Varying a nanobody against a rubrerythrin domain protein

The surface this nanobody covered was a helical patch, largely hydrophobic with a few polar and basic side chains, on a rubrerythrin diiron-binding domain-containing protein from Eubacteriales. Every structure and binding outcome here was computed, and none was measured.

Target sequence: MPAKKRVQLIKAQQGELDAVIVYRRLAEAVDDKTSKKTFLRIAADEGKHASILKKYTNETLQARNFKAIVVTNLYKILGSRFTLKLLEKGELKAVEGYSQLVSDFPSIGDIIRDEAIHANLLKKM

Starting nanobody: QLQLVESGGGLVQAGGSMRLSCAASRNVAGYVVGWHRQAPGKQRELVAKILFGQTKYADSVKGRFTISRDNTKNTVYLQMNSLKVEDTAVYYCAAFNPLTALRYWGQGTQVTVSS

Folding the sequences together gives this model.
């Protein structure tokens, strides 16, 4: 595997792990059971994506919580609609980024499909 | 601490345009920055806000007002077009740091729209 491609995959793996914390904390922050289930589903999918990427990278990474703090504060203090739109855009940007990798790493195709589904779920909330 | 200084307010005729500026004392690229206004006898209300290019506007100003930012100058702008007498208010710049949950306010600038 080229070193440049390896760095890209490790960054993506880290991003997926950090996203697990984001969506788990959002699930804790809401009382609405439908929203909570949606956030927990997305968090589980992001954990699956991290595992898919780990099979290519063979790296053990630790999730970080600074994005979760930022997103949770935005959600709770400034309103859910603004924050959900930021998250939707983040999922769509991930689709764009992964689309450049899937020809070399075919298992990323499952990640792309899930990220597009997440964007639609966040849009409808 | 973060300081916010508004400028550009004043008197303008209905139908006219005006641009407000909010100069921040430090980099606010990661902050939610926006404009609120308070008309006499009314509660302060959100006018517009921006974070990472994503914007939100009050319904009463959509299509007439545009918020923008220049991160190289640490400045946020509110372009106000097609002004109405109802837009008369003190306009406040606000910044919110989502990492610390701290909010900062400017001193306000008066906008008066005459018929």
């Amino acid at each position: 595997m080229p070193a440049k491609k390896r760095v890209q995959l490790i960054k993506a793996q880290q991003g997926e792990l950090d996203a697990v914390i984001v969506y788990r904390r959002l699930a804790e922050a809401v009382d609405d059971k439908t929203s909570k289930k949606t956030f927990l589903r997305i968090a589980a999918d992001e954990g699956k994506h991290a595992s898919i990427l780990k099979k290519y990278t063979n790296e053990t990474l630790q999730a970080r919580n600074f994005k979760a703090i930022v997103v949770t504060n935005l959600y709770k203090i400034l309103g859910s609609r603004f924050t959900l739109k930021l998250l939707e855009k983040g999922e769509l940007k991930a689709v764009e980024g992964y689309s450049q990798l899937v020809s070399d790493f075919p298992s990323i195709g499952d990640i792309i499909r899930d990220e597009a589904i997440h964007a639609n779920l966040l849009k409808k909330m | 601490q973060l300081q916010l200084v508004e400028s550009g307010g004043g008197l303008v005729q209905a139908g006219g345009s005006m641009r407000l500026s909010c100069a921040a004392s430090r980099n606010v690229a990661g902050y939610v920055v926006g404009w609120h206004r308070q008309a006499p006898g009314k509660q302060r209300e959100l006018v517009a806000k921006i974070l990472f290019g994503q914007t939100k506007y009050a319904d009463s100003v959509k299509g007439r007002f545009t918020i923008s930012r220049d991160n190289t100058k640490n400045t946020v702008y509110l372009q106000m077009n097609s002004l109405k007498v109802e837009d008369t208010a003190v306009y406040y710049c606000a910044a919110f740091n989502p990492l610390t949950a701290l909010r900062y306010w400017g001193q306000g600038t008066q906008v008066t729209v005459s018929s």

Numbering runs sequentially along each chain, without an antibody scheme, and all mutations were in the binder. At the start, its CDR3 loop lay against target I69, V70, N73, L74, I77 and L78. CDR2 covered target L74, L78, F82, K85 and L86, while V32 in CDR1 touched target L78.

With A101→I in CDR3, predicted binding dropped below that of the start. Alanine had only grazed target N73 and I77, and with the larger isoleucine the nanobody had no reliable placement. The contacts did not explain why.

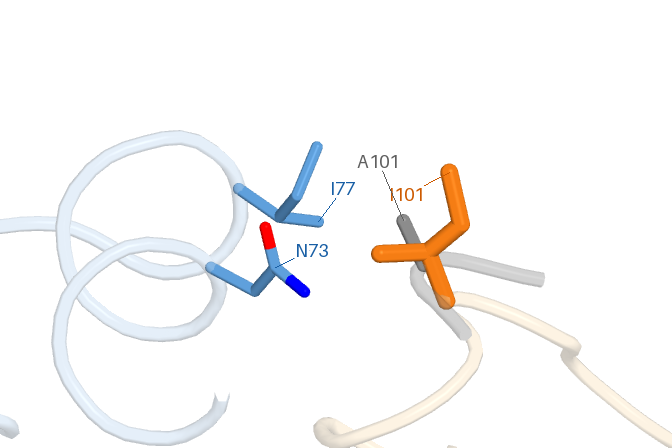
A101→I beside target N73 and I77, with the old side chain gray, the new one orange and target residues blue. These views use one predicted model apiece and draw its polar contacts as dashes; only those that persist from model to model count as bonds in the text.

The CDR2 variant K49→S with Q54→F was set against the start, and its modelled binding was inferior. Lysine had hydrogen-bonded to the target backbone at L78, and glutamine at F82 and L86. Losing those bonds may explain why no clear pose emerged, though neither mutation was isolated.

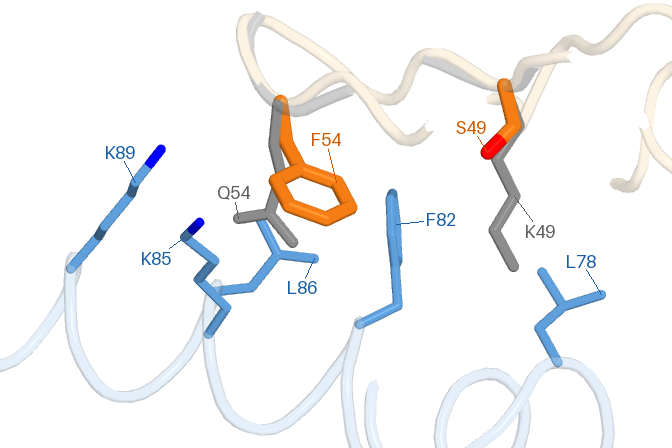
Q54→F and K49→S laid onto the earlier pose, near target L78, F82, K85, L86 and K89.

The L99→W variant was expected to bind less strongly than the start. This CDR3 leucine had rested on target I69 and V70. Tryptophan left the docking uncertain, perhaps because its broad ring fitted poorly there.

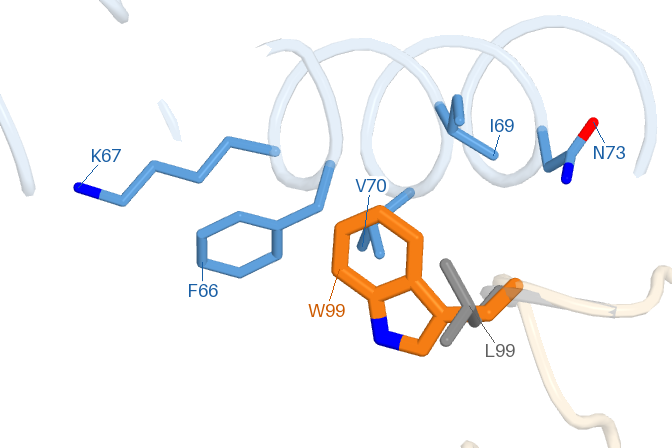
L99→W laid onto the earlier pose, near target I69, V70 and N73.

In the computational screen, P98→F with A101→W was predicted to weaken binding. Proline had nestled against target V70 and L74, its backbone bonding to N73. Two new aromatic side chains may have crowded CDR3, and no dependable complex formed.

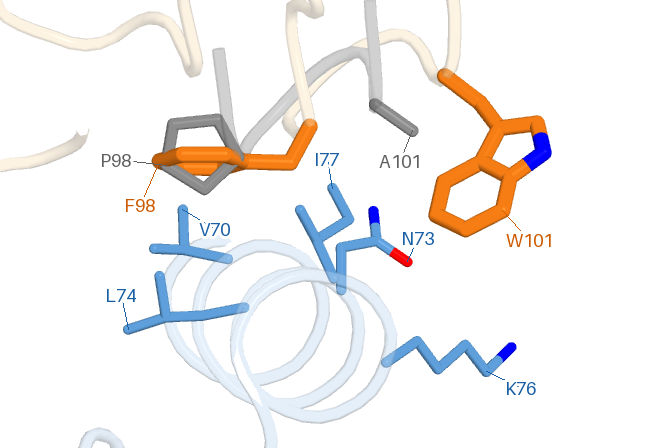
P98→F and A101→W near target V70, N73, L74 and I77.

The binder bearing Q54→V and F96→L was predicted to engage the target far more tightly than the start, and became the running best. Valine gave up glutamine's hydrogen bonds but still packed against target F82, K85 and L86, and also reached K89. In CDR3, leucine kept phenylalanine's contacts with target I77 and L78. New backbone hydrogen bonds joined binder F52 to target K89 and binder L99 to target N73. The smaller side chains may have let both loops settle, but the credit belonged to the pair.

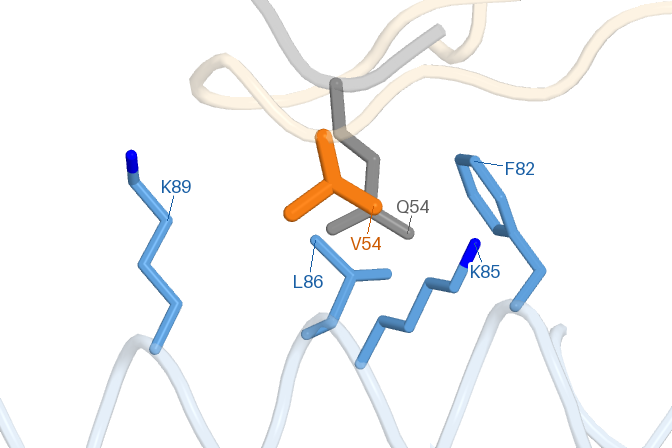
Q54→V among target F82, K85, L86 and K89.

Given L51→V and P98→N, computed binding fell sharply from the new running best, with no trustworthy pose. The CDR2 leucine had touched target L74, F82 and L86, and the proline V70 and L74. Shortening one and making the other polar plausibly stripped away hydrophobic packing.

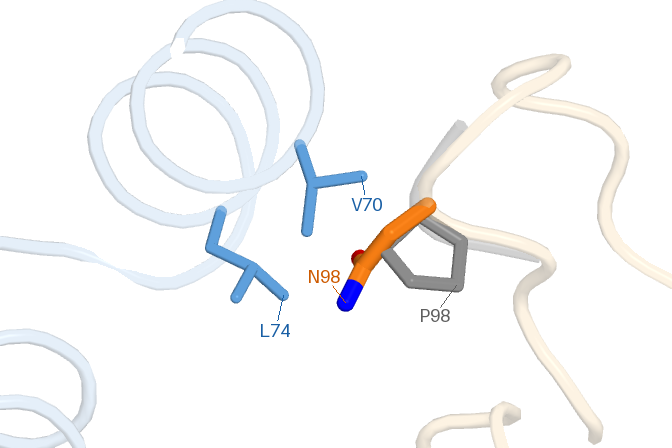
P98→N laid onto the earlier pose, near target V70 and L74.

Set against the running best, V54→L was inferior in predicted binding. Leucine touched the same target residues as valine, but binder F52 lost its packing on target L86 and its backbone bond to K89. The longer side chain may have nudged the loop outward.

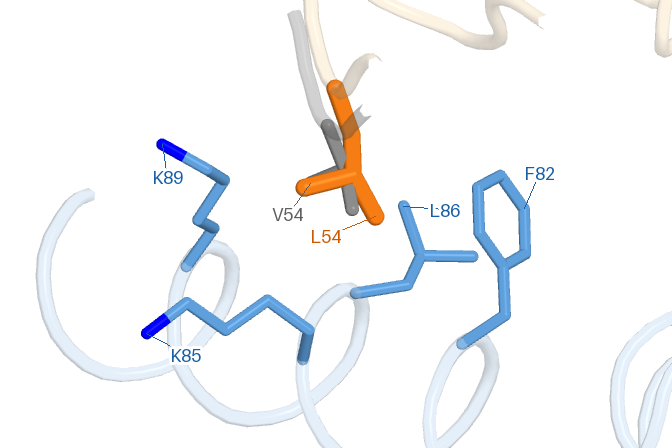
V54→L among target F82, K85, L86 and K89.

The variant combining I50→V and V54→W was expected to bind far less strongly, and its position on the target was unresolved. Binder I50 had only brushed target F82, whereas V54 sat closely packed, making tryptophan the likelier cause.

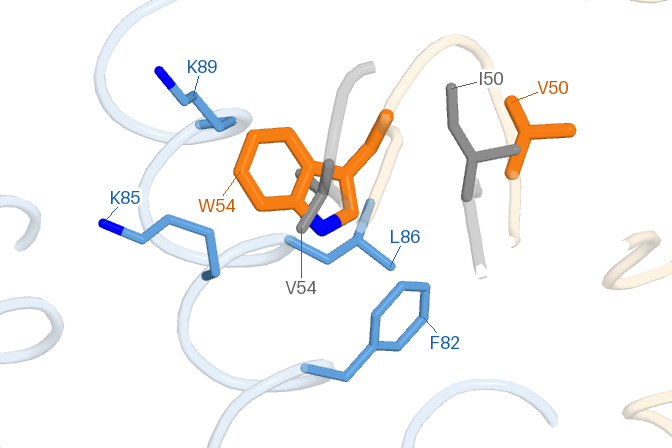
V54→W and I50→V near target F82, K85, L86 and K89.

F52→V with A101→L was predicted to leave binding about unchanged, and was not kept. Valine retained the backbone bond to target K89 but lost the packing on L86. The new leucine leaned on target N73, while binder L96 let go of target L78. Gains and losses may have cancelled.

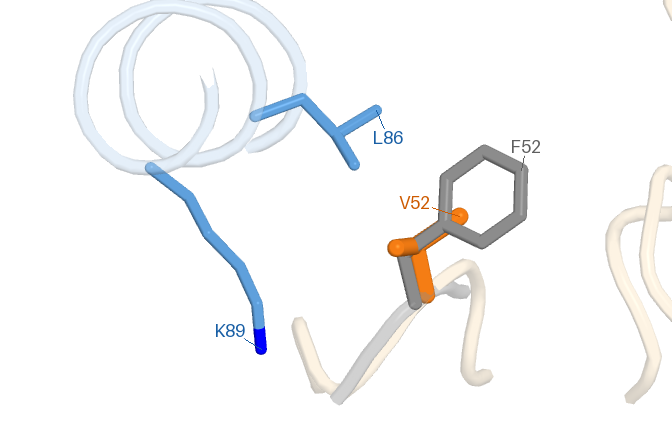
F52→V beside target L86 and K89.

The binder bearing L96→K engaged the target far less tightly than the running best in the prediction, without a convincing pose. Leucine had lain against target I77 and L78, whose hydrocarbon side chains offer nothing to compensate for burying a charge.

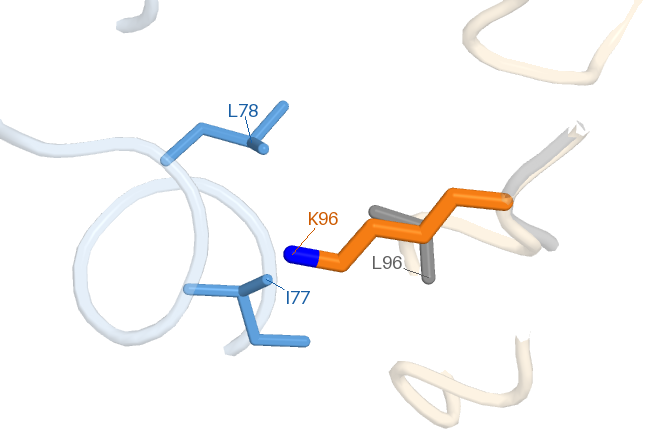
L96→K laid onto the earlier pose, near target I77 and L78.

With V54→W alone, predicted binding dropped steeply, and the nanobody again could not be placed reliably. Tryptophan therefore did harm without I50→V, probably by overfilling the space valine occupied among target F82, K85, L86 and K89.

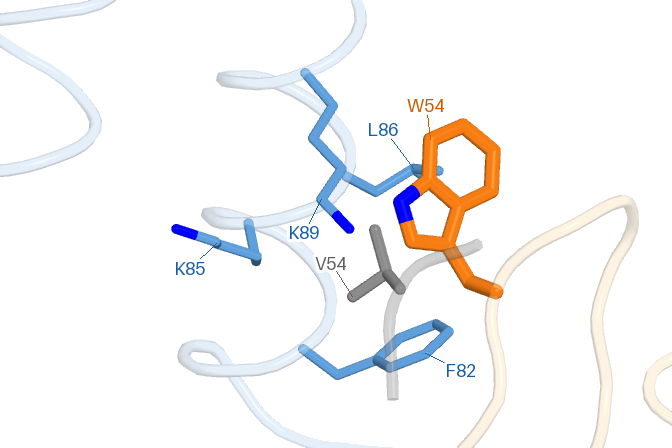
V54→W among target F82, K85, L86 and K89.

Compared with the running best, F52→H with V54→A was far inferior in modelled binding. Histidine made no lasting contact, where phenylalanine had engaged target L86 and K89. Alanine still touched target F82, L86 and K89 but missed K85. Together they seemed to leave CDR2 too little hydrophobic surface.

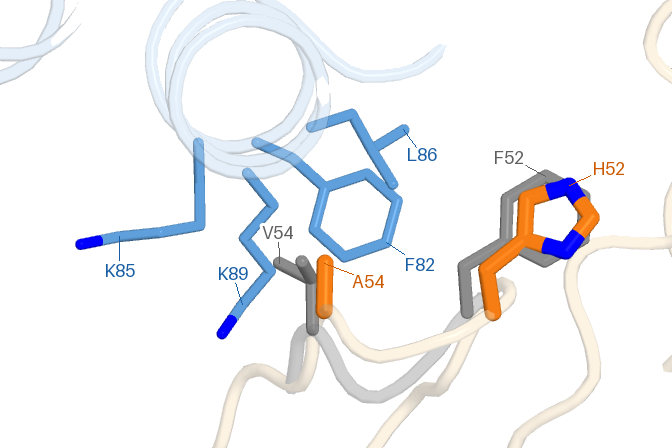
V54→A and F52→H near target F82, K85, L86 and K89.

The K56→D variant was expected to bind more strongly, and became the running best. This CDR2 lysine had packed against target F82, close to the positive R81 and K85. Aspartate kept that packing and formed salt bridges with both, probably turning repulsion into attraction. Binder K49 also gained packing on target L78, and binder T55 a backbone hydrogen bond to target K85.

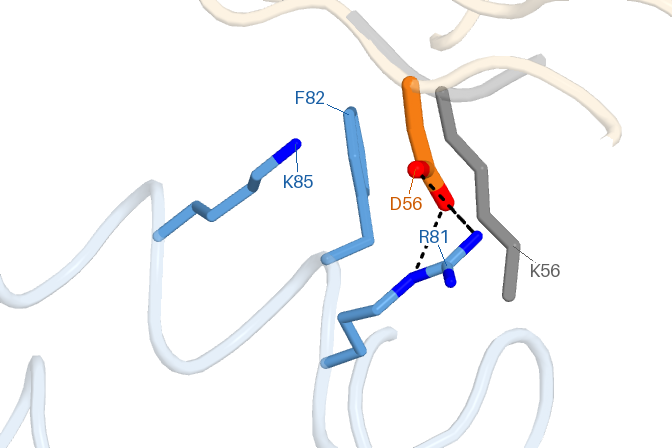
K56→D beside target R81, F82 and K85.

In the screen, I50→M with L96→T was predicted to weaken binding. Methionine, like isoleucine, hardly met target F82, but the small, polar threonine lost leucine's hold on target I77 and L78, the likelier cost. Binder K49 also traded its packing on target L78 for a hydrogen bond to that residue's backbone.

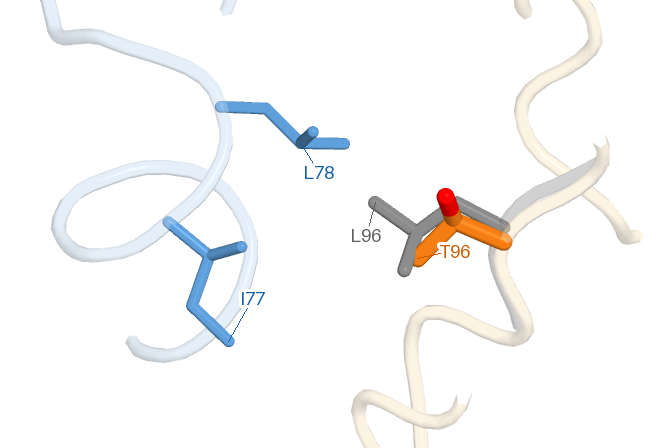
L96→T beside target I77 and L78.

The binder bearing V32→Q and L96→F was computed to hold the target far less tightly than the running best, with no settled pose. Valine had packed against target L78 and F82, an unpromising place for a polar amide. Phenylalanine restored the starting bulk beside target I77 and L78. Either could have contributed.

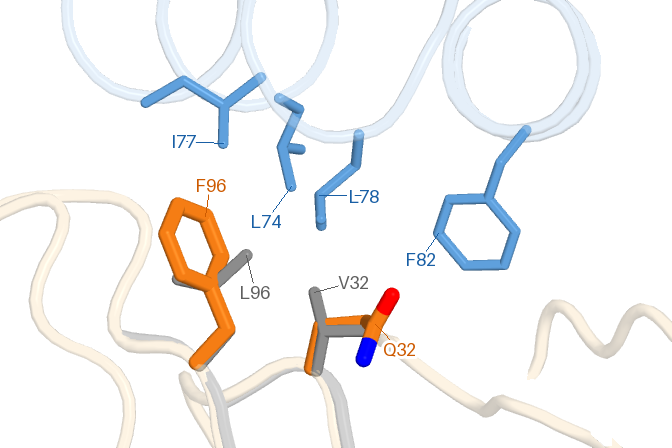
L96→F and V32→Q near target L74, I77, L78 and F82.

Given T55→D and A101→I, predicted binding rose, and both were carried forward. Aspartate kept threonine's backbone bond to target K85 and added negative charge near that lysine. Isoleucine packed against target N73 and I77, which alanine had scarcely reached. Since A101→I alone had hurt the start, either its effect depended on the intervening mutations or the aspartate outweighed it.

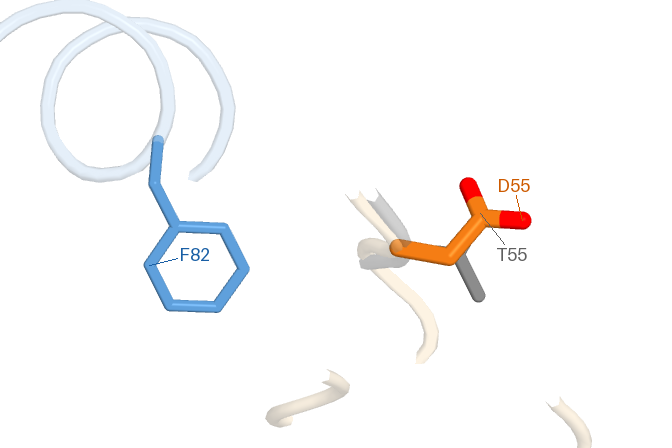
T55→D near target F82.

Against this running best, V54→W with I101→Y was far inferior in computed binding, and gave no credible complex. Tyrosine replaced the isoleucine lying on target N73 and I77, but its effect could not be separated from that of tryptophan, already damaging alone.

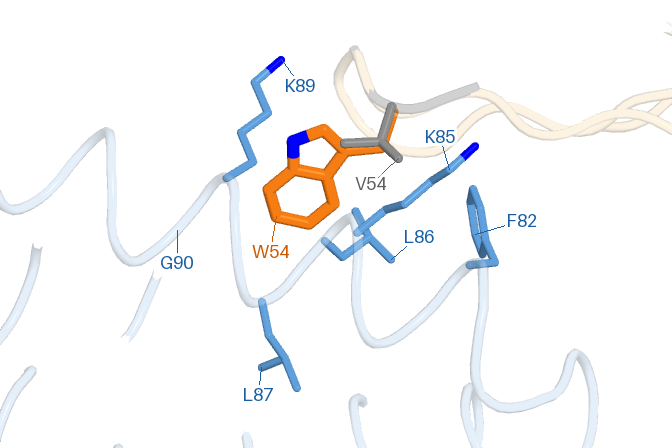
V54→W laid onto the earlier pose, near target F82, K85, L86 and K89.

The variant with D56→E and L96→W was expected to bind less strongly than the running best. Glutamate kept the salt bridges to target R81 and K85, and tryptophan touched target L74, I77 and L78, where leucine by then touched only L78. However, binder V32 lost target F82, and binder D55 and Y57 lost their backbone bonds to target K85 and R81, respectively. The larger side chains may have pushed their neighbours away.

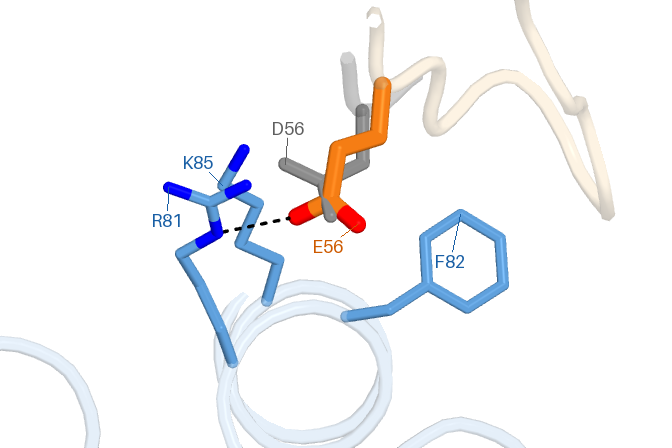
D56→E beside target R81, F82 and K85.

The best design overall carried Q54→V, T55→D, K56→D, F96→L and A101→I. It had a confidently modelled interface and was predicted to bind far better than the start.

Final sequence: QLQLVESGGGLVQAGGSMRLSCAASRNVAGYVVGWHRQAPGKQRELVAKILFGVDDYADSVKGRFTISRDNTKNTVYLQMNSLKVEDTAVYYCAALNPLTILRYWGQGTQVTVSS

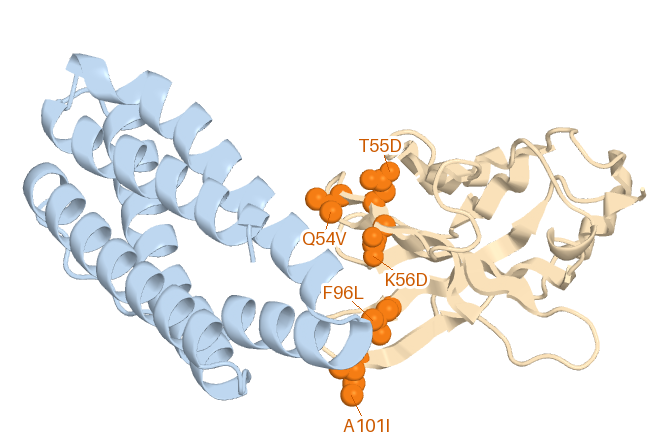
The final complex, with the target pale blue, the binder pale orange and side chains that differ from the start as orange spheres.

For this target, the predictions favored closely fitted hydrophobic side chains with acidic ones alongside. In CDR2, that meant a compact valine at 54 against target F82, K85, L86 and K89, supported by binder K49, L51 and F52, and an aspartate at 56 facing target R81 and K85. Backbone hydrogen bonds from binder 52, 55 and 57 lined the same stretch. Binder V32, L96, P98 and L99 supplied nonpolar cover between target I69 and F82. Aspartate at binder 55 and isoleucine at 101 were favored as a pair.

The predictions disfavored leucine and especially tryptophan at binder 54, lysine at 56 or 96, and tryptophan at 99. Polar replacements at 32, 52 and 98 also fared poorly, though only tested alongside other mutations. Extra bulk deserved caution, since a larger side chain could keep its own contacts while its neighbours lost theirs.